The binder, a nanobody, covers a patch of a Pseudomonas ImmA/IrrE family metallo-endopeptidase where helix ends meet strands and loops. Leucines, a cysteine and a proline give this surface a hydrophobic character, mixed with exposed backbone, several acidic side chains and a lysine. All structures and binding outcomes described here come from a structure prediction model and have not been measured.

Target sequence: MSVQKATSKAGKILDLCWDGRLPVNPKALAENLLVRDYGREHGEKIPVVVKARSSQRLEGASGQARLRHDDEDGWYYLCEFNRDEISYRTRFTIAHELGHVVLGHVTDERSPKRDTTFTNDDPDERYANAFAAALLMPEKFVRKLYRSARDIQELADAFGVSTAAMRFRLRNLGII

Starting nanobody sequence: EVQLVESGGGLVQAGGSLRLSCVASGIDISNRAMAWYRQPPGNERDWVATILLRGTDYADSVKGRFTVSRDNAKNTLYLQMNSLEPEDTATYYCWDNKNRIWGQGTLVTVSS

Residues are numbered sequentially along each chain, not by an antibody scheme. In the starting binder's CDR2, Thr50, Leu52 and Leu53 cover target Leu34, Leu16 and Cys17, Arg54 hydrogen bonds to the target backbone, and Asp57 pairs with target Lys45. In CDR3, Trp95 rests on target Pro47, Asn97 lies against target Leu34, and Arg100 pairs with target Asp73. CDR1 and framework residues extend the footprint. Each design is made from, and compared with, the best sequence so far, called the template.

The first design, Arg54Lys/Arg100Tyr, underperforms in silico. In the template, Arg54 hydrogen bonds to the backbone of target Leu14, Asp15 and Trp18, while Arg100 forms a salt bridge with target Asp73. Lysine offers fewer hydrogen bond donors and tyrosine has no charge, so either mutation could be responsible. The design has no reliable pose to settle this.

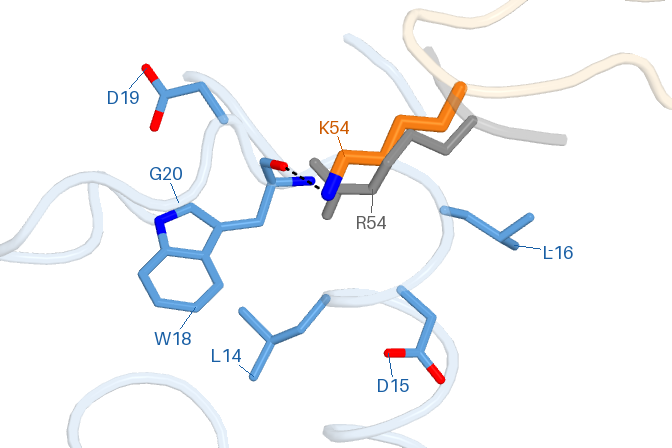
Arg54Lys beside target Leu14, Asp15, Leu16 and Trp18, with the old side chain gray, the new one orange and target residues blue. Only one of the repeated predictions is pictured each time, with dashes for its possible hydrogen bonds; only those that persist from model to model count as bonds in the text.

Arg32Leu/Gly55Gln is predicted to diminish binding. Binder Arg32 only grazes target Asn32, as Gly55 does target Leu16, and the design cannot be placed with confidence, so contacts explain little. Glycine may allow a CDR2 turn that glutamine strains.

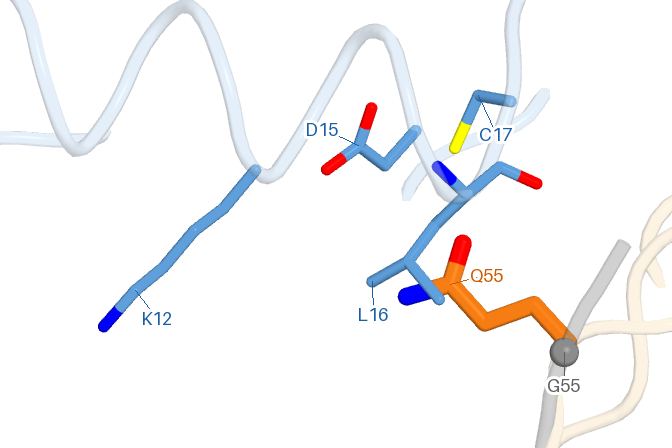
Gly55Gln, overlaid on the template's pose, near target Lys12, Asp15, Leu16 and Cys17.

With Arg32Asn/Asp57Asn, the nanobody is expected to be a weaker binder. Its Asp57 forms a salt bridge with target Lys45 in the template, and asparagine keeps the size but removes the charge. That is a plausible cause, although the pose is uncertain and position 32 changes too.

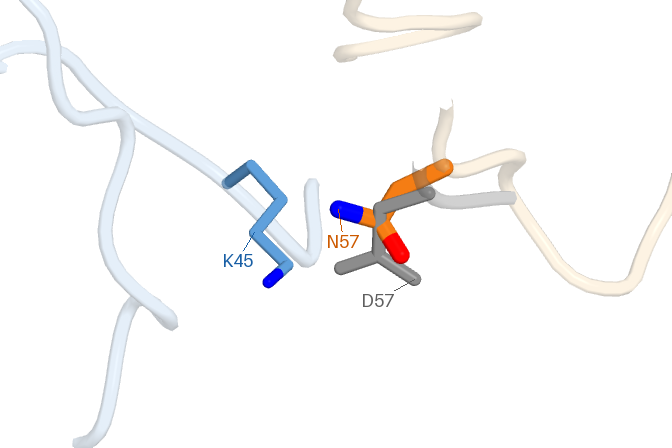
Asp57Asn beside target Lys45.

Arg32Asn/Asp57Glu is expected to enhance affinity greatly, and it becomes the template. Glu57 keeps the salt bridge to target Lys45, while binder Asn32 makes no lasting contact. Binder Leu53 now meets target Asp19, Arg54 settles against target Asp15 and Leu16, and Asp46 no longer sits near the like charge of target Glu44, though binder Ala33 and Trp47 lose backbone hydrogen bonds. Only position 57 differs from the preceding design, which points to the value of a longer, charged side chain there.

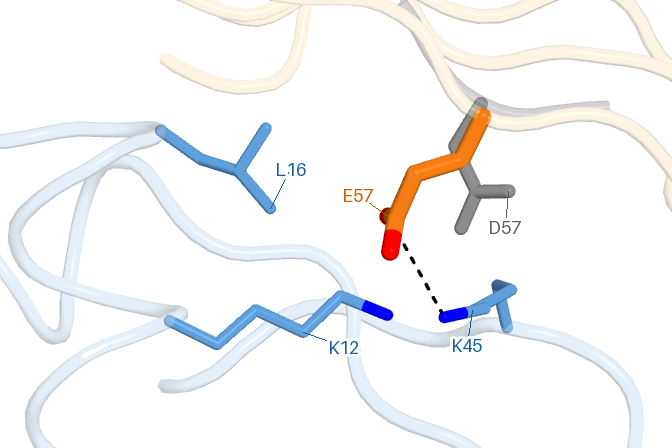
Asp57Glu with target Lys12, Leu16 and Lys45.

Leu52Ser is predicted to be harmless but brings no gain, so the template stays. Leucine lies against target Leu16 and Cys17, which serine scarcely reaches. Small shifts elsewhere may compensate: binder Ala33 regains its backbone hydrogen bond to target Asn32, and Glu57 leans on target Leu16.

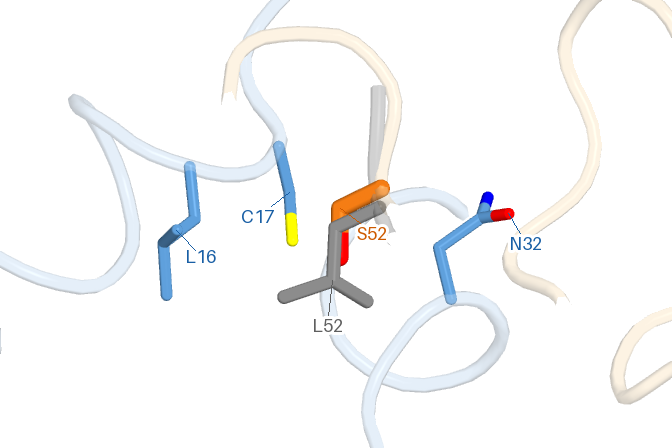
Leu52Ser near target Leu16, Cys17 and Asn32.

The Leu53Phe/Thr56Tyr design underperforms the template in silico. Phe53 keeps leucine's contacts with target Cys17 and Asp19 and adds Trp18, while Tyr56 gives up threonine's faint contact with target Leu16. These contacts do not account for the loss, and neither mutation can be singled out.

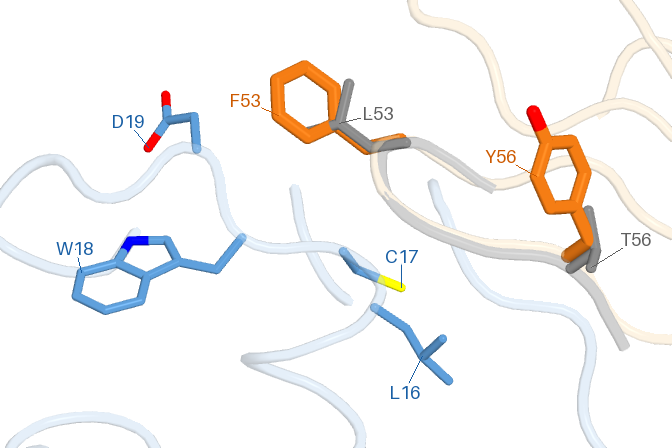
Leu53Phe/Thr56Tyr with target Leu16, Cys17, Trp18 and Asp19.

Glu57Asp, which restores the starting residue, is expected to reduce affinity. The salt bridge to target Lys45 survives, but binder Leu52 loses target Cys17, Leu53 loses target Asp19, and Asp46 returns to the vicinity of target Glu44. This design isolates a benefit of glutamate, whose extra methylene probably lets the charges pair while the rest of CDR2 sits more snugly.

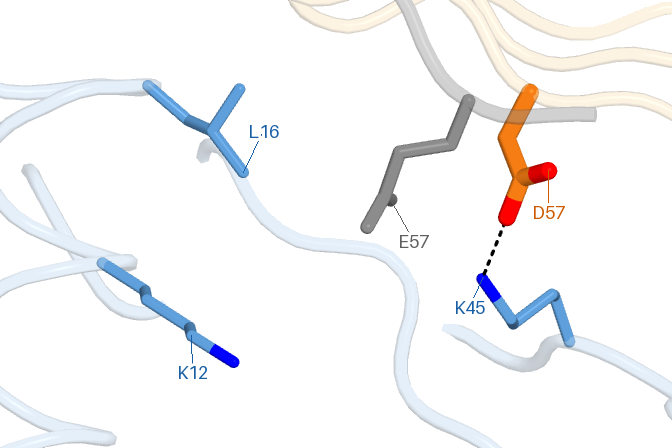
Glu57Asp with target Lys12, Leu16 and Lys45.

Ala35Ile/Arg100Asn is predicted to be very harmful. In the template, Ala35 just brushes target Leu34, and Arg100 has only marginal contact with target Pro47, Val49 and Asp73. No dependable pose emerges for the design. Isoleucine may crowd a tight space, or the positive charge near target Asp73 may matter even at a distance.

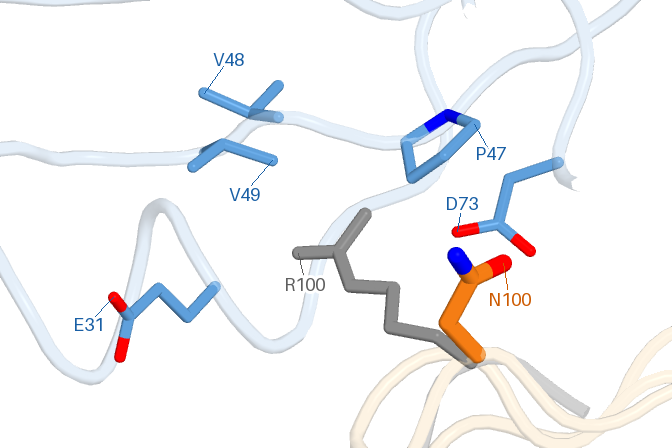
Arg100Asn, overlaid on the template's pose, near target Pro47, Val49 and Asp73.

Thr56Ser leaves predicted binding about the same and is not carried forward. Both side chains only skim target Leu16, so threonine's methyl group appears to contribute little.

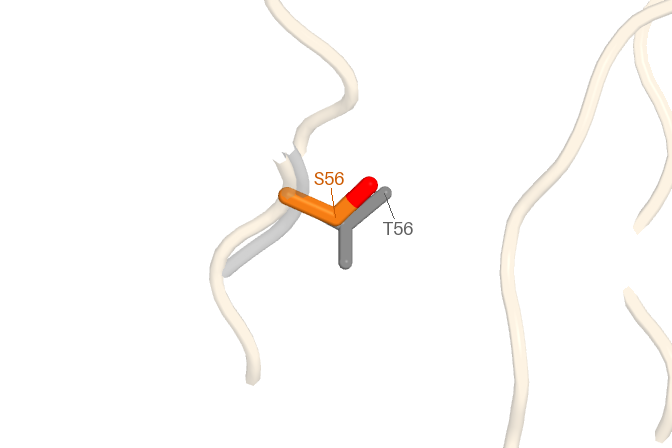
Thr56Ser, with no target residue close enough to be drawn.

Arg54Tyr is predicted to diminish binding. Tyrosine still lies against target Leu16 and keeps the backbone-to-backbone hydrogen bond with it. However, arginine's hydrogen bonds to the backbone of target Trp18 and Asp19 disappear, along with its contact with Asp15. This target loop seems to suit a flexible, positively charged donor that can reach its carbonyls.

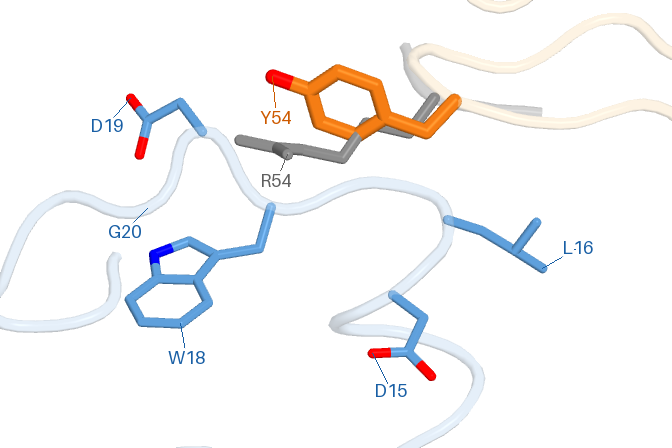
Arg54Tyr beside target Asp15, Leu16, Trp18 and Asp19.

The Asn97Lys design is expected to be a much weaker binder. Asn97 hydrogen bonds to the backbone of target Glu31 and Leu33 and rests against Leu34, whereas the lysine design has no trustworthy pose. A long, charged side chain is probably hard to accommodate so close to this hydrophobic strand.

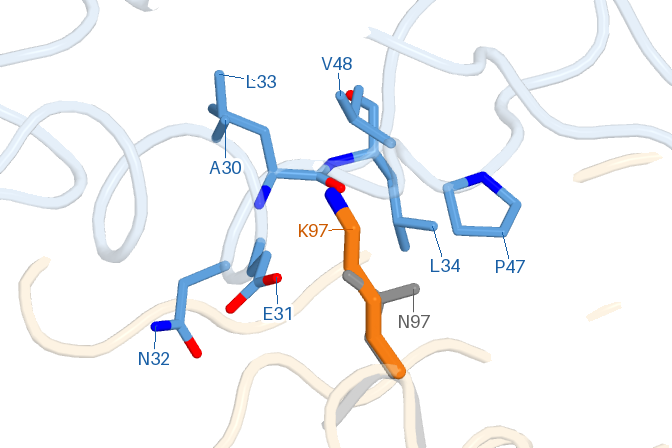
Asn97Lys, overlaid on the template's pose, among target Glu31, Asn32, Leu33, Leu34 and Pro47.

Leu52Asp is expected to reduce affinity sharply. It replaces the leucine covering target Leu16 and Cys17, and the model no longer places the binder with confidence. Since serine is tolerated here, lost bulk is an unlikely explanation on its own. The likelier cost is stripping water from a carboxylate against a nonpolar surface.

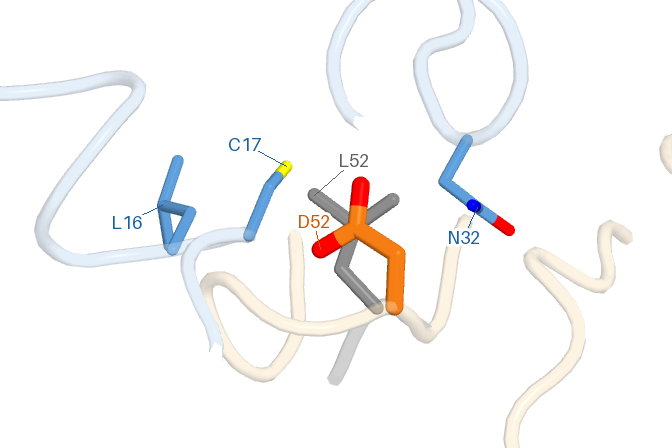
Leu52Asp, overlaid on the template's pose, near target Leu16, Cys17 and Asn32.

Ala33Phe/Leu53His underperforms by a wide margin in silico. Binder Ala33 already sits against target Asn32, so a phenyl ring may not fit, and histidine puts a polar ring where Leu53 meets target Cys17 and Asp19. With paired mutations and no reliable pose, the cause remains open.

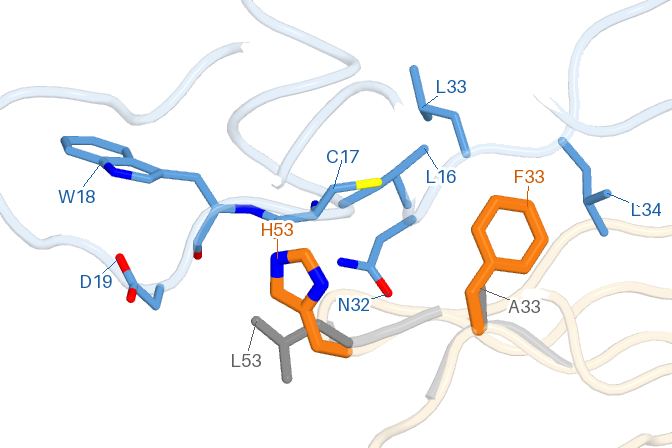
Ala33Phe/Leu53His, overlaid on the template's pose, with target Cys17, Asp19, Asn32 and their neighbors.

Asn97Val is predicted to boost binding and joins the template. Valine gives up asparagine's hydrogen bonds to the backbone of target Glu31 and Leu33 and nestles against target Asn32 and Leu34. Binder Tyr37 also reaches target Leu34, Glu57 meets target Leu16, and Ala33 recovers its hydrogen bond to target Asn32. A compact nonpolar group may gain more here than an amide, whose hydrogen bonds largely replace those it would make with water.

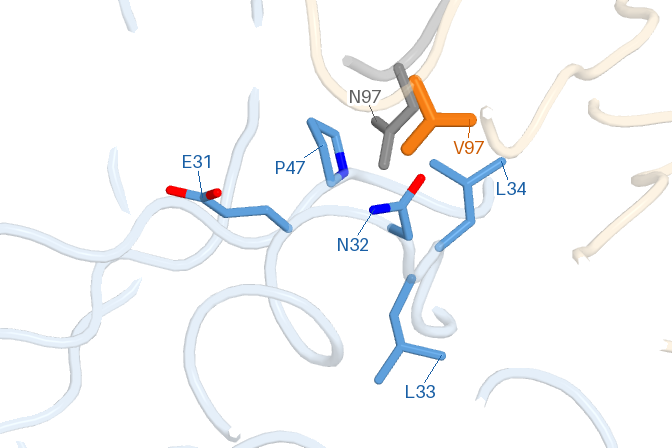
Asn97Val among target Glu31, Asn32, Leu33, Leu34 and Pro47.

At the same position, Val97Glu is predicted to be strongly harmful. Glutamate touches target Glu31, Asn32 and Pro47 and hydrogen bonds to the backbone of Val48, but both it and binder Tyr37 lose contact with target Leu34. Together with the lysine result, this suggests that long side chains of either charge suit the site poorly.

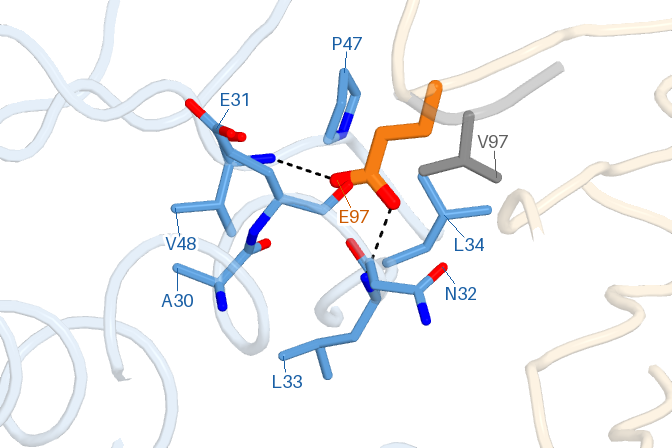
Val97Glu with target Glu31, Asn32, Leu34, Pro47 and Val48.

Leu52Tyr outperforms the template in silico and is carried forward. Tyrosine retains the contacts with target Leu16 and Cys17, extends to Leu33, and hydrogen bonds to the backbone of Leu34. Binder Arg100 also comes to rest on target Val49. The ring plausibly covers more of the hydrophobic patch while delivering an uncharged polar tip to the backbone, beyond the reach of serine.

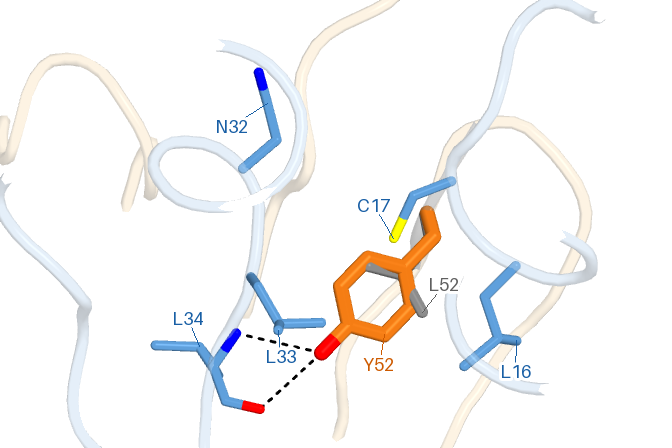
Leu52Tyr with target Leu16, Cys17, Asn32, Leu33 and Leu34.

Arg54Lys/Arg100Lys is expected to leave affinity essentially unchanged, and the template keeps its arginines. Lys54 still contacts target Leu16 and hydrogen bonds to the backbone of Trp18, though no longer to that of Asp19. Lys100 loses the salt bridge to target Asp73 and only grazes Pro47 and Val49. This tolerance hints that tyrosine was the liability in Arg54Lys/Arg100Tyr, but the templates differ.

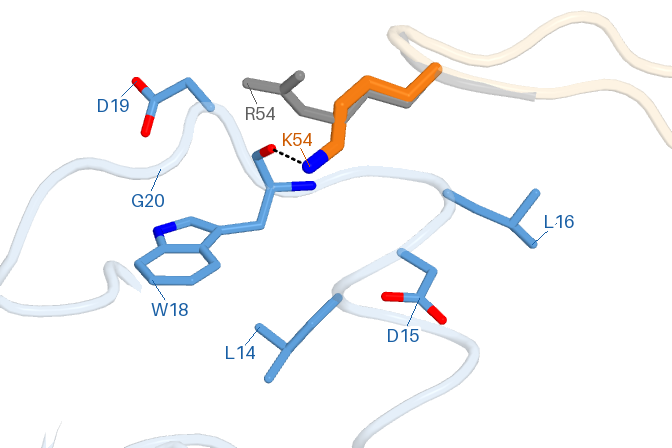
Arg54Lys beside target Asp15, Leu16, Trp18 and Asp19.

Leu53Val is predicted to diminish binding. Leucine lies against target Cys17 and Asp19, whereas valine hardly reaches target Leu16 and Cys17. Both side chains are hydrophobic, so the shortfall probably comes from valine's shorter reach.

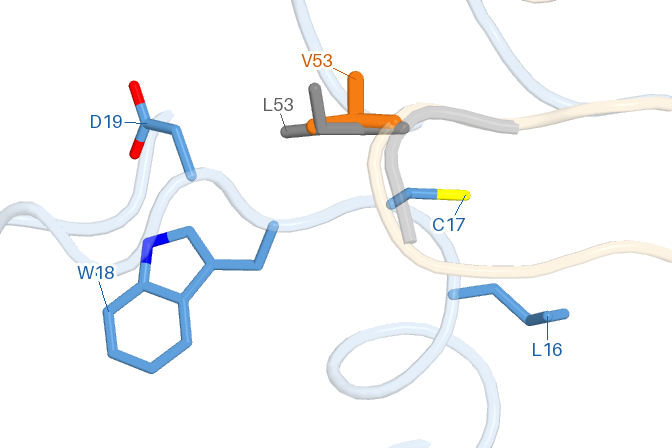
Leu53Val near target Leu16, Cys17, Trp18 and Asp19.

The best design overall is Arg32Asn/Leu52Tyr/Asp57Glu/Asn97Val. It has a confidently modelled interface and is expected to be a much stronger binder than the starting nanobody.

Final sequence: EVQLVESGGGLVQAGGSLRLSCVASGIDISNNAMAWYRQPPGNERDWVATIYLRGTEYADSVKGRFTVSRDNAKNTLYLQMNSLEPEDTATYYCWDVKNRIWGQGTLVTVSS

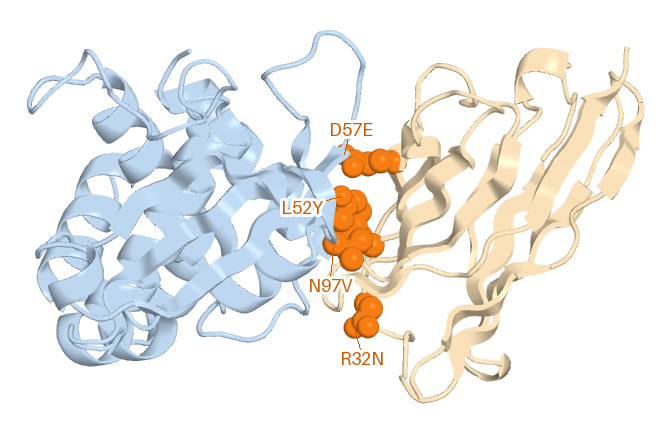
The whole final complex, with the target pale blue, the binder pale orange and the side chains that differ from the start as orange spheres.

Against this target, the predictions favor a binder that covers target Leu16, Cys17, Leu33 and Leu34 with uncharged side chains of suitable size. The best of those tried are tyrosine at binder position 52, leucine at 53 and a compact valine at 97. Around them, the favored charges are a long acid at 57, facing target Lys45, and a long basic donor at 54, facing the backbone near target Trp18. A basic residue at 100 also appears preferable, although its salt bridge is dispensable. Binder Tyr37, Trp47, Thr50 and Trp95 support the modelled interface but remain untested, and the separate effect of Arg32Asn is unresolved.

The predictions argue most strongly against aspartate at binder position 52 and lysine or glutamate at 97. They also disfavor shorter side chains at 53 and 57 and tyrosine at 54. Added bulk at binder Ala33, Ala35, Gly55 or Thr56 and rings at 53 deserve caution, though that evidence comes only from paired mutations.